The target is ribosome hibernation promoting factor from Candidatus Coatesbacteria, or possibly one domain of it. The binding site lies mostly on beta strands and offers both an edge for backbone pairing and a face of hydrophobic and charged side chains.

Target sequence: MKISVVGRNYEVSDAVHRYLEERLGRIRRHFDRVMEAGVVLAVEKYRHRAEITINTGGVGMRGEGETGDMYTSIDLAVDKIDRQVRRYKDKLNRRKYQQAPAPQPEEALPAVTHELLEPDAGELDESQRHVIKTERHMVKPMSLDEAVMQMDLLNADFYVFTNASTDRLNVIYRRADGNVGWLAPE

Starting minibinder, 92 residues long: MTIEEAEEKIADYLLERGYTVQIYRSDDGAIIIIATLGKRTVVFFITPRSLNMAVINEEGEAETYRVRNENGPHSEEIVSKEELEYLLSKIQ

A model of the two together, with the target as the first chain:
Amino acid sequence: MKISVVGRNYEVSDAVHRYLEERLGRIRRHFDRVMEAGVVLAVEKYRHRAEITINTGGVGMRGEGETGDMYTSIDLAVDKIDRQVRRYKDKLNRRKYQQAPAPQPEEALPAVTHELLEPDAGELDESQRHVIKTERHMVKPMSLDEAVMQMDLLNADFYVFTNASTDRLNVIYRRADGNVGWLAPE
Amino acid sequence: MTIEEAEEKIADYLLERGYTVQIYRSDDGAIIIIATLGKRTVVFFITPRSLNMAVINEEGEAETYRVRNENGPHSEEIVSKEELEYLLSKIQ
């Protein structure tokens, strides 16, 4: 597994890097493919945030944690990814078990690629923000329920898809109350 | 810059480049901008906590970008001018 780690107002020690490799290595055992993991470790005042994105064969998974301790934040982020791995494996088992795909096989799950912008340590301060390229995927036909599942799996704030019923571009997003907003423009 | 300033700058940038721009406002304060030019689509999702952009090319491949407001949800400044200019540079 290739692990890229970026610190924002946080020095990534060898110990932290080794901890990440150990925890993410356990997740890797569930997949036979080459995996990439992008990790952002950030400190803002006394809040320690860990954000982990894993890309495995066209499926993206993201977990995050924010506490007063970086190791605890990493554990929370890893736990969220571990739950997503289990849901992903259950989804694969159902699809495999039902084995009657009407569409061609190349309606595969969206590919997700994560690219982290490495912050310059001399440019960082507690109030600065950085642009992160978070995913890349093909906008493919899917149902609204499938799109909500993809947004949840990516831990994304919004998701763009083609509605399979209308063949029109739709946008879903996470509302402030935690519910899903849905836009179906004409 | 504020949400309103970012919205205005984004809309102006896209309109100057020939995009058809639609702006949607959620009752929780979020702004969604959907812009199209031919087969190209750009979507912005803007909240007090983050500014999000998806750029969808003519082949249907989406690349997404995010700027988080790490100053907290009550900061009026959601994005720097430099950060927004970087995002806009990804739009063709």
């Amino acid at each position: 597994m290739k692990i890229s780690v970026v610190g924002r107002n946080y020095e990534v020690s060898d110990a932290v890097h080794r901890y990440l490799e150990e925890r993410l290595g356990r997740i890797r055992r569930h997949f036979d493919r080459v995996m990439e993991a992008g990790v952002v470790l950030a400190v803002e005042k006394y809040r320690h945030r860990a954000e982990i994105t894993i890309n495995t064969g066209g499926v993206g998974m993201r977990g995050e944690g924010e506490t007063g301790d970086m190791y605890t934040s990493i554990d929370l982020a890893v736990d969220k990814i571990d739950r997503q791995v289990r849901r992903y494996k259950d989804k694969l088992n159902r699809r495999k078990y039902q084995q009657a795909p009407a569409p061609q096989p190349e309606e595969a799950l969206p590919a997700v690629t994560h690219e982290l912008l490495e912050p310059d340590a001399g440019e960082l301060d507690e109030s600065q923000r950085h642009v992160i390229k978070t995913e890349r995927h093909m906008v493919k036909p899917m149902s609204l329920d499938e799109a909500v599942m993809q947004m949840d799996l990516l831990n994304a704030d919004f998701y763009v898809f083609t509605n399979a019923s209308t063949d029109r571009l739709n946008v879903i997003y996470r509302r402030a109350d935690g519910n899903v907003g849905w836009l179906a423009p004409e | 810059m504020t949400i309103e300033e970012a919205e205005e700058k984004i809309a102006d940038y896209l309109l100057e480049r020939g995009y058809t721009v639609q702006i949607y406002r959620s009752d929780d304060g979020a702004i969604i901008i959907i812009a199209t030019l031919g087969k190209r689509t750009v979507v912005f999702f803007i909240t007090p906590r983050s500014l999000n952009m998806a750029v969808i090319n003519e082949e249907g491949e989406a690349e997404t970008y995010r700027v988080r407001n790490e100053n907290g949800p009550h900061s009026e400044e959601i994005v720097s001018k430099e950060e927004l200019e970087y995002l806009l540079s990804k739009i063709q």

All structures and effects described here come from computational assessment of the interface, and none was measured in an experiment.

The binder's fifth strand pairs with the target between Ile132 and Val139, while its other strands cover the target's Phe158, Val171, Tyr173 and Leu183. Residues numbered above 92 always belong to the target, and lower numbers are the binder's unless stated otherwise. Each variant is built on and compared with the best design so far, called the parent sequence.

## Rings at 26 and 45

What happens with Ser26Phe and Phe45His? Ser26, in the first strand, touches Tyr173 and hydrogen bonds to Arg175, while Phe45, in the third, lies against Asp157, Phe158 and Tyr173.

The pair is predicted to be neutral and is not kept. Phe26 gives up the hydrogen bond but reaches Trp182 and Leu183, and His45 loses Asp157. Gains and losses may cancel.

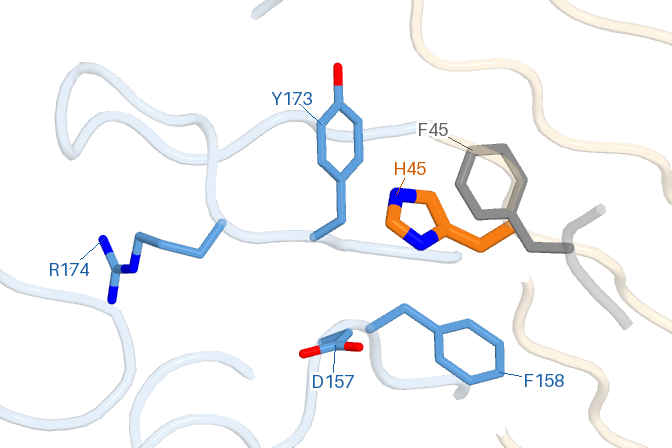
Phe45His beside Asp157, Phe158 and Tyr173, with the old side chain in gray, the new one in orange and target residues in blue. The close-ups each come from a single predicted structure, whose polar contacts are dashed; the description keeps to bonds found in a majority of the models.

## Along the pairing strand

How do Glu61Ile and Tyr65Trp fare in the fifth strand? Glu61 rests against Arg136 and Met138, forming a salt bridge with the arginine, and Tyr65 covers Val131 and Lys133.

The modelled interface improves, and both changes enter the parent sequence. Ile61 keeps both neighbors without the salt bridge, while Trp65 adds Ile132. Extra nonpolar contact plausibly outweighs the lost charge pair, though neither change is tested alone.

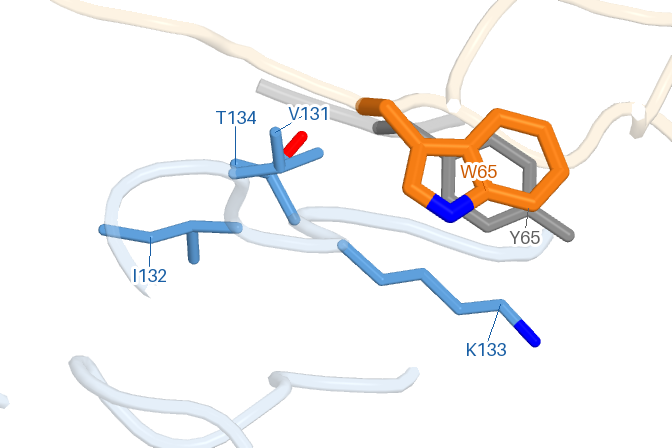
Tyr65Trp alongside Val131, Ile132 and Lys133.

## One longer, one shorter

What about Ser26Met with Glu63Asp? Ser26 still meets Tyr173 and Arg175, and Glu63, on the pairing strand, now forms salt bridges with Lys133 and Arg136.

Computed binding goes up, so both changes are carried forward. Met26 spans Tyr173 and Leu183, and nearby Asp28 trades Ala176 for Arg175 and a hydrogen bond to Tyr173. Asp63 retains both salt bridges. Better coverage of the hydrophobic face is a possible reason, but the shorter acid may also contribute.

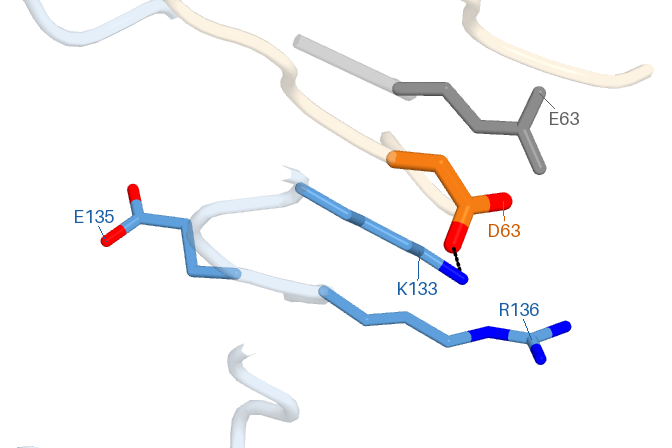
Glu63Asp near Lys133 and Arg136.

## In the third and fourth strands

Do Thr47Met and Ser50Ala make a difference? Thr47 has no lasting contact with the target, and Ser50 only grazes Asp157.

Computed binding stays about level, and the parent sequence stands. Neither replacement finds a new partner, which probably explains the result, although Tyr86 picks up Glu118 elsewhere.

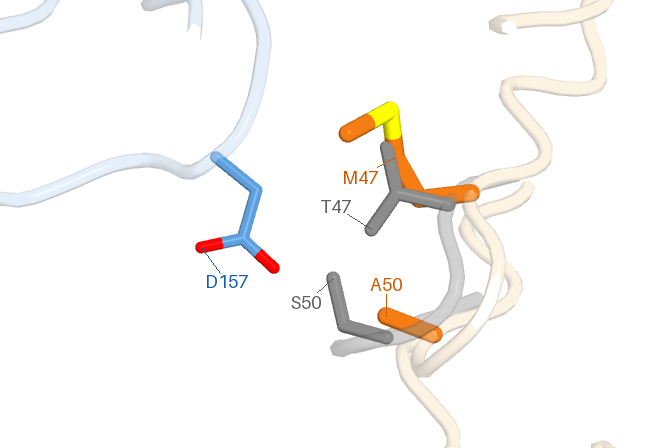
Ser50Ala and Thr47Met, shown with Asp157.

## Two isoleucines

What follows from Ile56Ala and Ile61Met? Ile56, in the fourth strand, sits against Val139, and Ile61 lies over Arg136 and Met138.

The modelled interface deteriorates. Ala56 scarcely reaches Val139, whereas Met61 keeps its neighbors and adds His137. The alanine may leave a gap that a flexible methionine nearby cannot make up for.

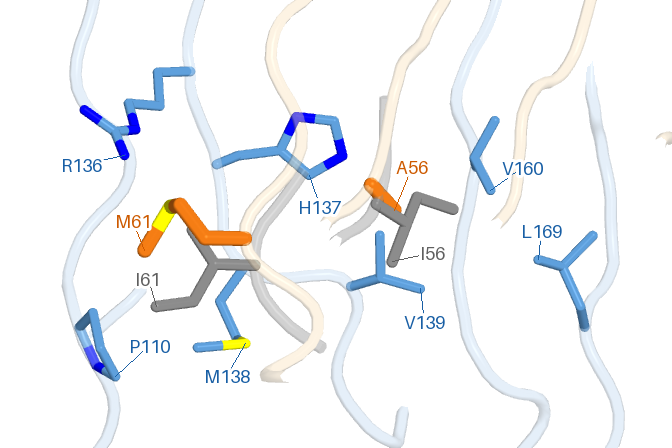
Ile61Met and Ile56Ala with the target stretch from Arg136 to Val139.

## Two glutamines

How does the interface respond to Ile32Gln and Arg68Gln? Ile32, in the second strand, contacts Val171, Tyr173 and Leu183. Arg68, in the fifth, forms a salt bridge with Asp157.

This variant is predicted to be strongly deleterious. Gln32 loses Tyr173, Met26 loses Leu183, and Gln68 merely brushes His130. Placing a polar amide on a hydrophobic patch and removing a charge pair could both be costly.

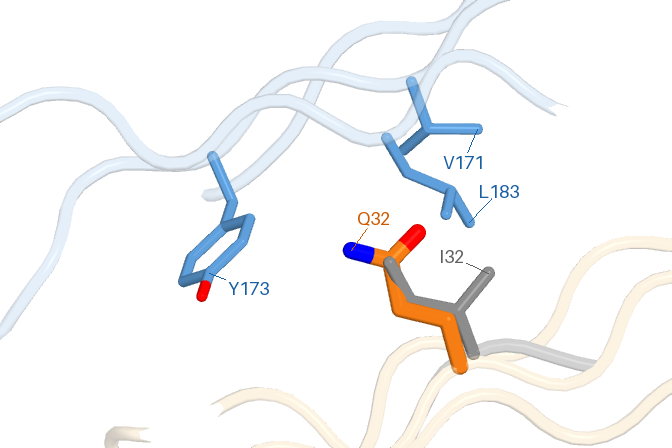
Ile32Gln facing Val171, Tyr173 and Leu183.

## A loop acid and a strand threonine

What do Asp28Trp and Thr64Ser do? Asp28 hydrogen bonds to Tyr173 and pairs with the charge of Arg175. Thr64 engages Thr134 and Glu135 through both backbone and side chain.

Computed binding goes down sharply. Trp28 touches Tyr173, Arg175 and Ala176 without the polar bonds, and Asp27 also loses its salt bridge to Arg175. Ser64 preserves the backbone pairing but, despite its hydroxyl, drops the side-chain contacts. Both sites seem to depend on well-placed polar groups, though their shares of the loss are unknown.

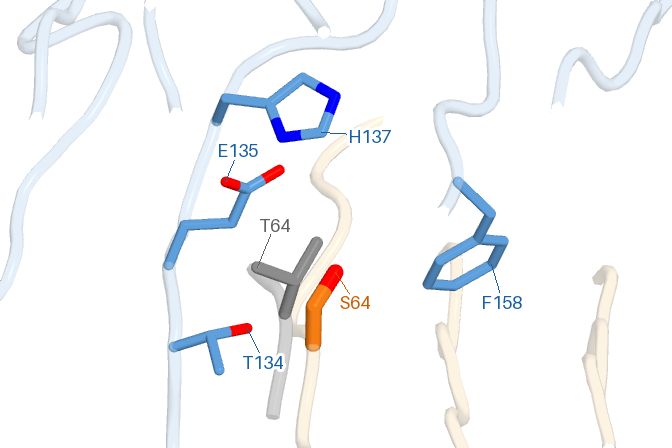
Thr64Ser opposite Thr134 and Glu135.

## An amide and a loop serine

Does the target notice Asn52Gln and Ser80Ile? Asn52, in the fourth strand, leans on Phe158, while Ser80 has no regular partner.

The modelled interface is essentially unchanged, and neither change is kept. Gln52 adds a hydrogen bond to Asp157, but Thr64 loses its side-chain hydrogen bonds, perhaps an even trade.

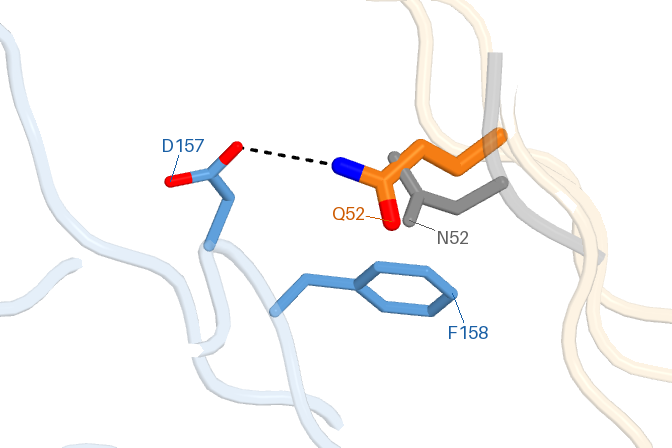
Asn52Gln next to Asp157 and Phe158.

## Revisiting 26 and 61

What if Met26Ile accompanies Ile61Glu, which restores the starting glutamate? Met26 contacts Tyr173 and Leu183, and Ile61 contacts Arg136 and Met138.

The combination is predicted to be deleterious. Glu61 regains the Arg136 salt bridge, but Ile26 misses Leu183, and Asp28 loses contacts with Tyr173 and Arg175. This fits the idea that reach at 26 and nonpolar surface at 61 together matter more than that charge pair.

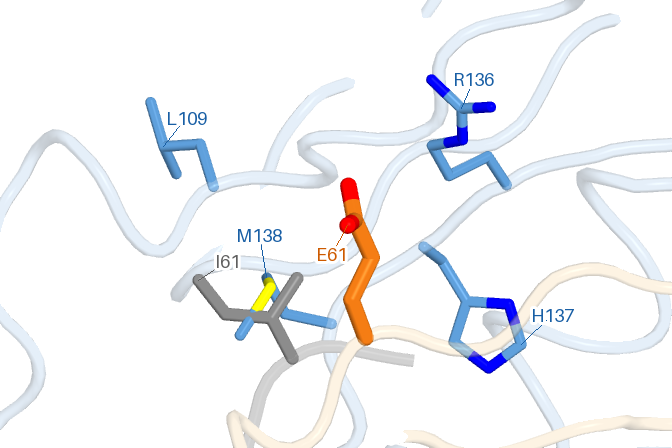
Ile61Glu beside Arg136 and Met138.

## An isomer and a histidine

Where do Ile32Leu and Arg66His lead? Ile32 meets Val171, Tyr173 and Leu183. Arg66 pairs its backbone with Ile132 and touches Thr134, while sitting near the like charges of the target's Arg49 and Arg62.

The modelled interface deteriorates greatly. As with glutamine at 32, contact with Tyr173 disappears and Met26 loses Leu183, suggesting that shape matters here as well as hydrophobicity. His66 also switches its backbone pairing to Lys133, which may disturb the strand.

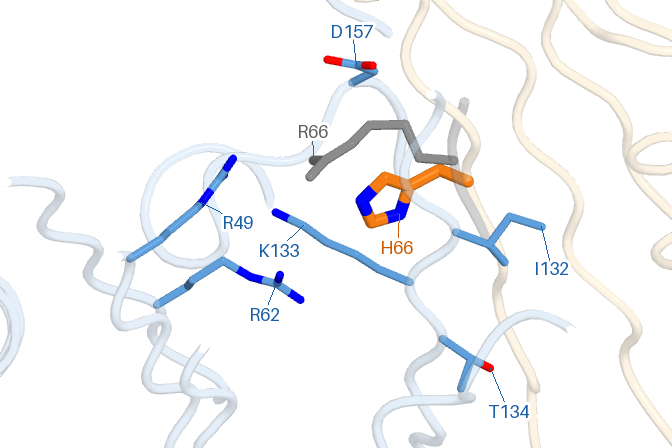
Arg66His with the target's Arg49, Arg62, Ile132 and Lys133.

## Two leucines

How about Arg66Leu with Glu82Leu? Arg66 lies by Ile132, Thr134 and those two target arginines, and Glu82, in the second helix, only skims Gln128.

The predicted effect is neutral, leaving the parent sequence in place. Leu66 removes the like-charge pairing and keeps the Ile132 and Thr134 contacts, while Leu82 stays peripheral. Backbone alignment may count for more than charge at 66.

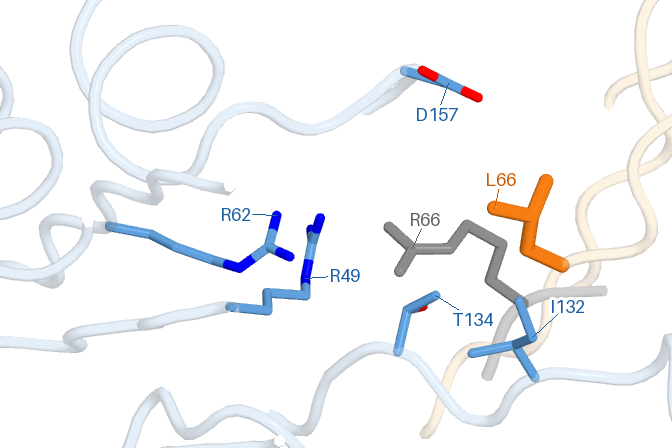
Arg66Leu near the target's Arg49, Arg62, Ile132 and Thr134.

## A methyl removed, a ring added

What comes of Ala30Gly and Thr64His? Ala30, in the second strand, touches Tyr173, and Thr64 hydrogen bonds to Thr134 and Glu135.

Computed binding goes down. Both Gly30 and Asp28 lose hold of Tyr173. His64 keeps the strand paired and reaches His137 and Phe158, but these contacts apparently do not replace the alanine's methyl and the threonine's side-chain bonds.

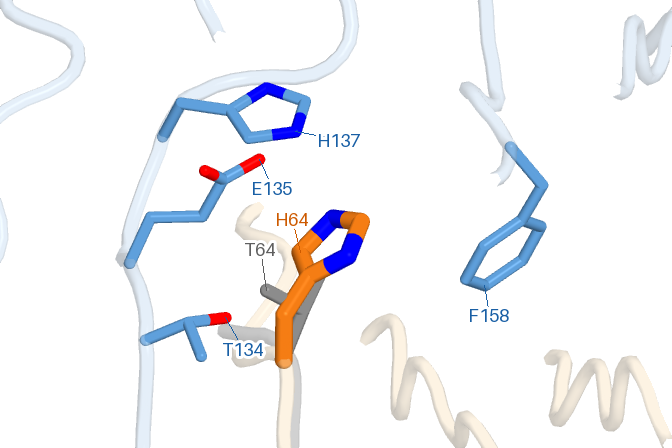
Thr64His among Thr134, Glu135, His137 and Phe158.

## Larger residues at 30 and 82

What is the effect of Ala30Leu and Glu82Tyr? Ala30 sits against Tyr173, while Glu82 hardly reaches Gln128.

Together they are predicted to be highly deleterious. Leu30 still touches Tyr173, but the bonds from Asp27 to Arg175 and from Asp28 to Tyr173 are gone. Tyr82 only grazes Leu117. One reading is that leucine crowds the neighboring acidic loop.

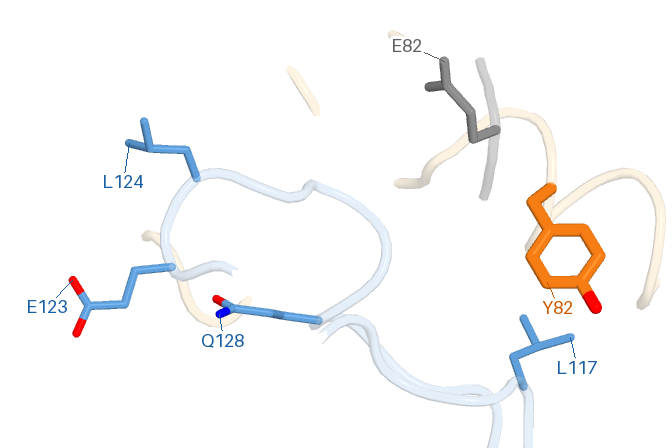
Glu82Tyr with Leu117, Leu124 and Gln128.

## Two loop glutamates

Do Glu59Phe and Glu77Leu shift the balance? Glu59 makes only a glancing contact with Met138, and Glu77 has no consistent one.

Computed binding holds roughly steady, and the changes are left behind. Neither hydrophobic replacement engages the target further, so there is probably little surface to bury. Elsewhere, Arg68 exchanges its Asp157 salt bridge for contacts with His130 and Ile132.

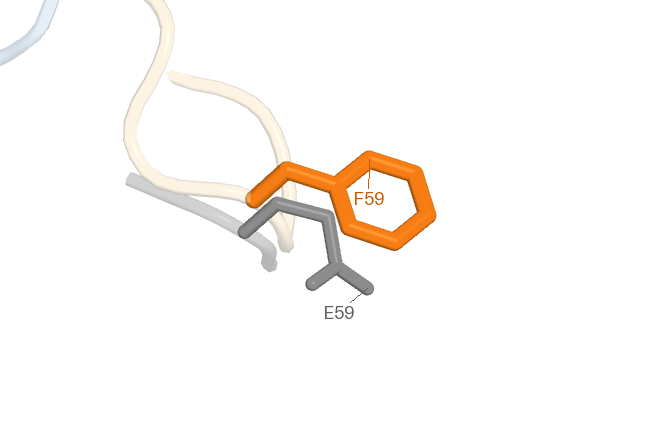
Glu59Phe, with no target residue near enough to be drawn.

## Positions 30 and 78

How does Ala30Leu behave alongside Ile78Tyr? Ala30 contacts Tyr173, whereas Ile78, in a loop, has no stable partner in the parent sequence.

The modelled interface deteriorates severely. Tyr78 makes a backbone hydrogen bond to Arg129, but Asp27 and Asp28 lose the same bonds as in the other Leu30 variant. The repetition strengthens the suspicion that position 30 has little room, although the leucine is never tested alone.

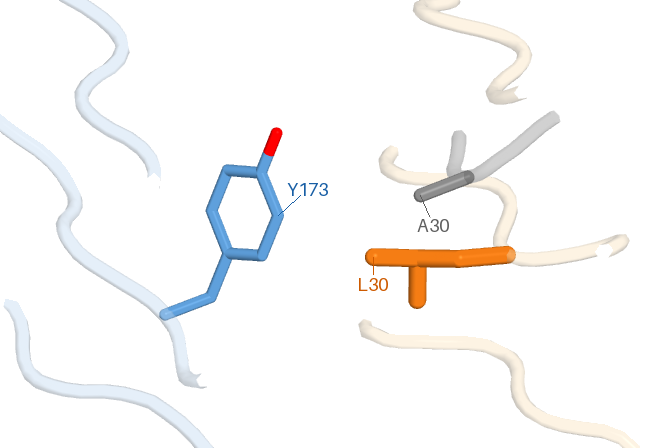
Ala30Leu against Tyr173.

## Charges at 63 and 83

What happens when Asp63His joins Glu83Lys? Asp63 forms salt bridges with Lys133 and Arg136, and Glu83, in the second helix, rests on Val131.

The pair is predicted to be deleterious. His63 touches Arg136 but makes neither salt bridge, Lys83 loses Val131, and Thr64 loses its bonds to Thr134. Removing acids beside this basic stretch of the target probably loosens the strand pairing.

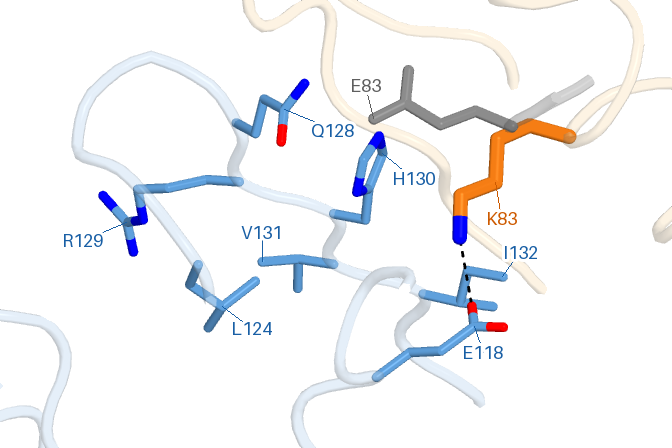
Glu83Lys near Arg129, His130 and Val131.

## Neighbors in the second helix

And Glu82His with Glu83Asp? Glu82 lies just within reach of Gln128, and Glu83 contacts Val131.

Little changes in computed binding, so the parent sequence stays. His82 hydrogen bonds to Gln128, perhaps too peripheral a contact to matter, and Asp83 preserves both the negative charge and the Val131 contact.

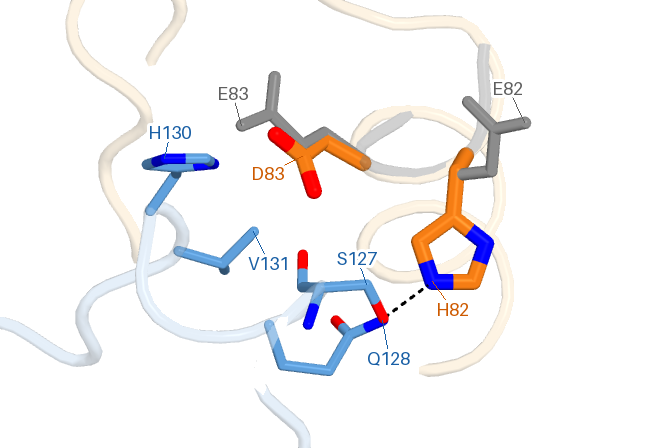
Glu83Asp and Glu82His near Gln128 and Val131, with the old binder laid onto the new pose.

## What this target wants

The best design overall carries Ser26Met, Glu61Ile, Glu63Asp and Tyr65Trp. Its modelled interface improves on the starting one and is predicted with confidence.

Final sequence: MTIEEAEEKIADYLLERGYTVQIYRMDDGAIIIIATLGKRTVVFFITPRSLNMAVINEEGIADTWRVRNENGPHSEEIVSKEELEYLLSKIQ

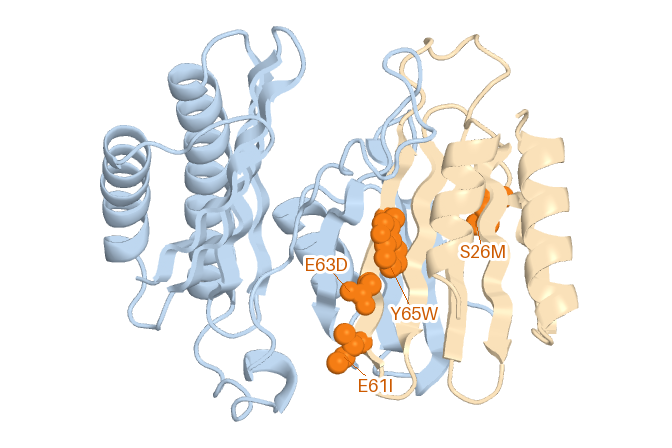
The final complex, with the target in pale blue, the binder in pale orange and side chains that differ from the start as orange spheres.

The predictions favor a binder strand paired with the target from Ile132 to Val139. Along it, they prefer a nonpolar residue at 61, an acid at 63 facing Lys133 and Arg136, threonine at 64, and tryptophan at 65 over Val131 to Lys133. Nearby, position 56 appears to need enough hydrophobic bulk to reach Val139, and either acid serves at 83.

On the face formed by Val171, Tyr173 and Leu183, the favored set is methionine at 26, a small alanine at 30 and isoleucine at 32, with Asp27 and Asp28 meeting Arg175. Because changes come in pairs, each of these preferences is an inference.

Adding hydrophobic residues at peripheral positions such as 47, 59, 77 and 80 brings no predicted gain. The changes to avoid are those that crowd the acidic loop, give up contact with Tyr173, strip negative charge from beside the target's basic edge, or disturb the strand pairing.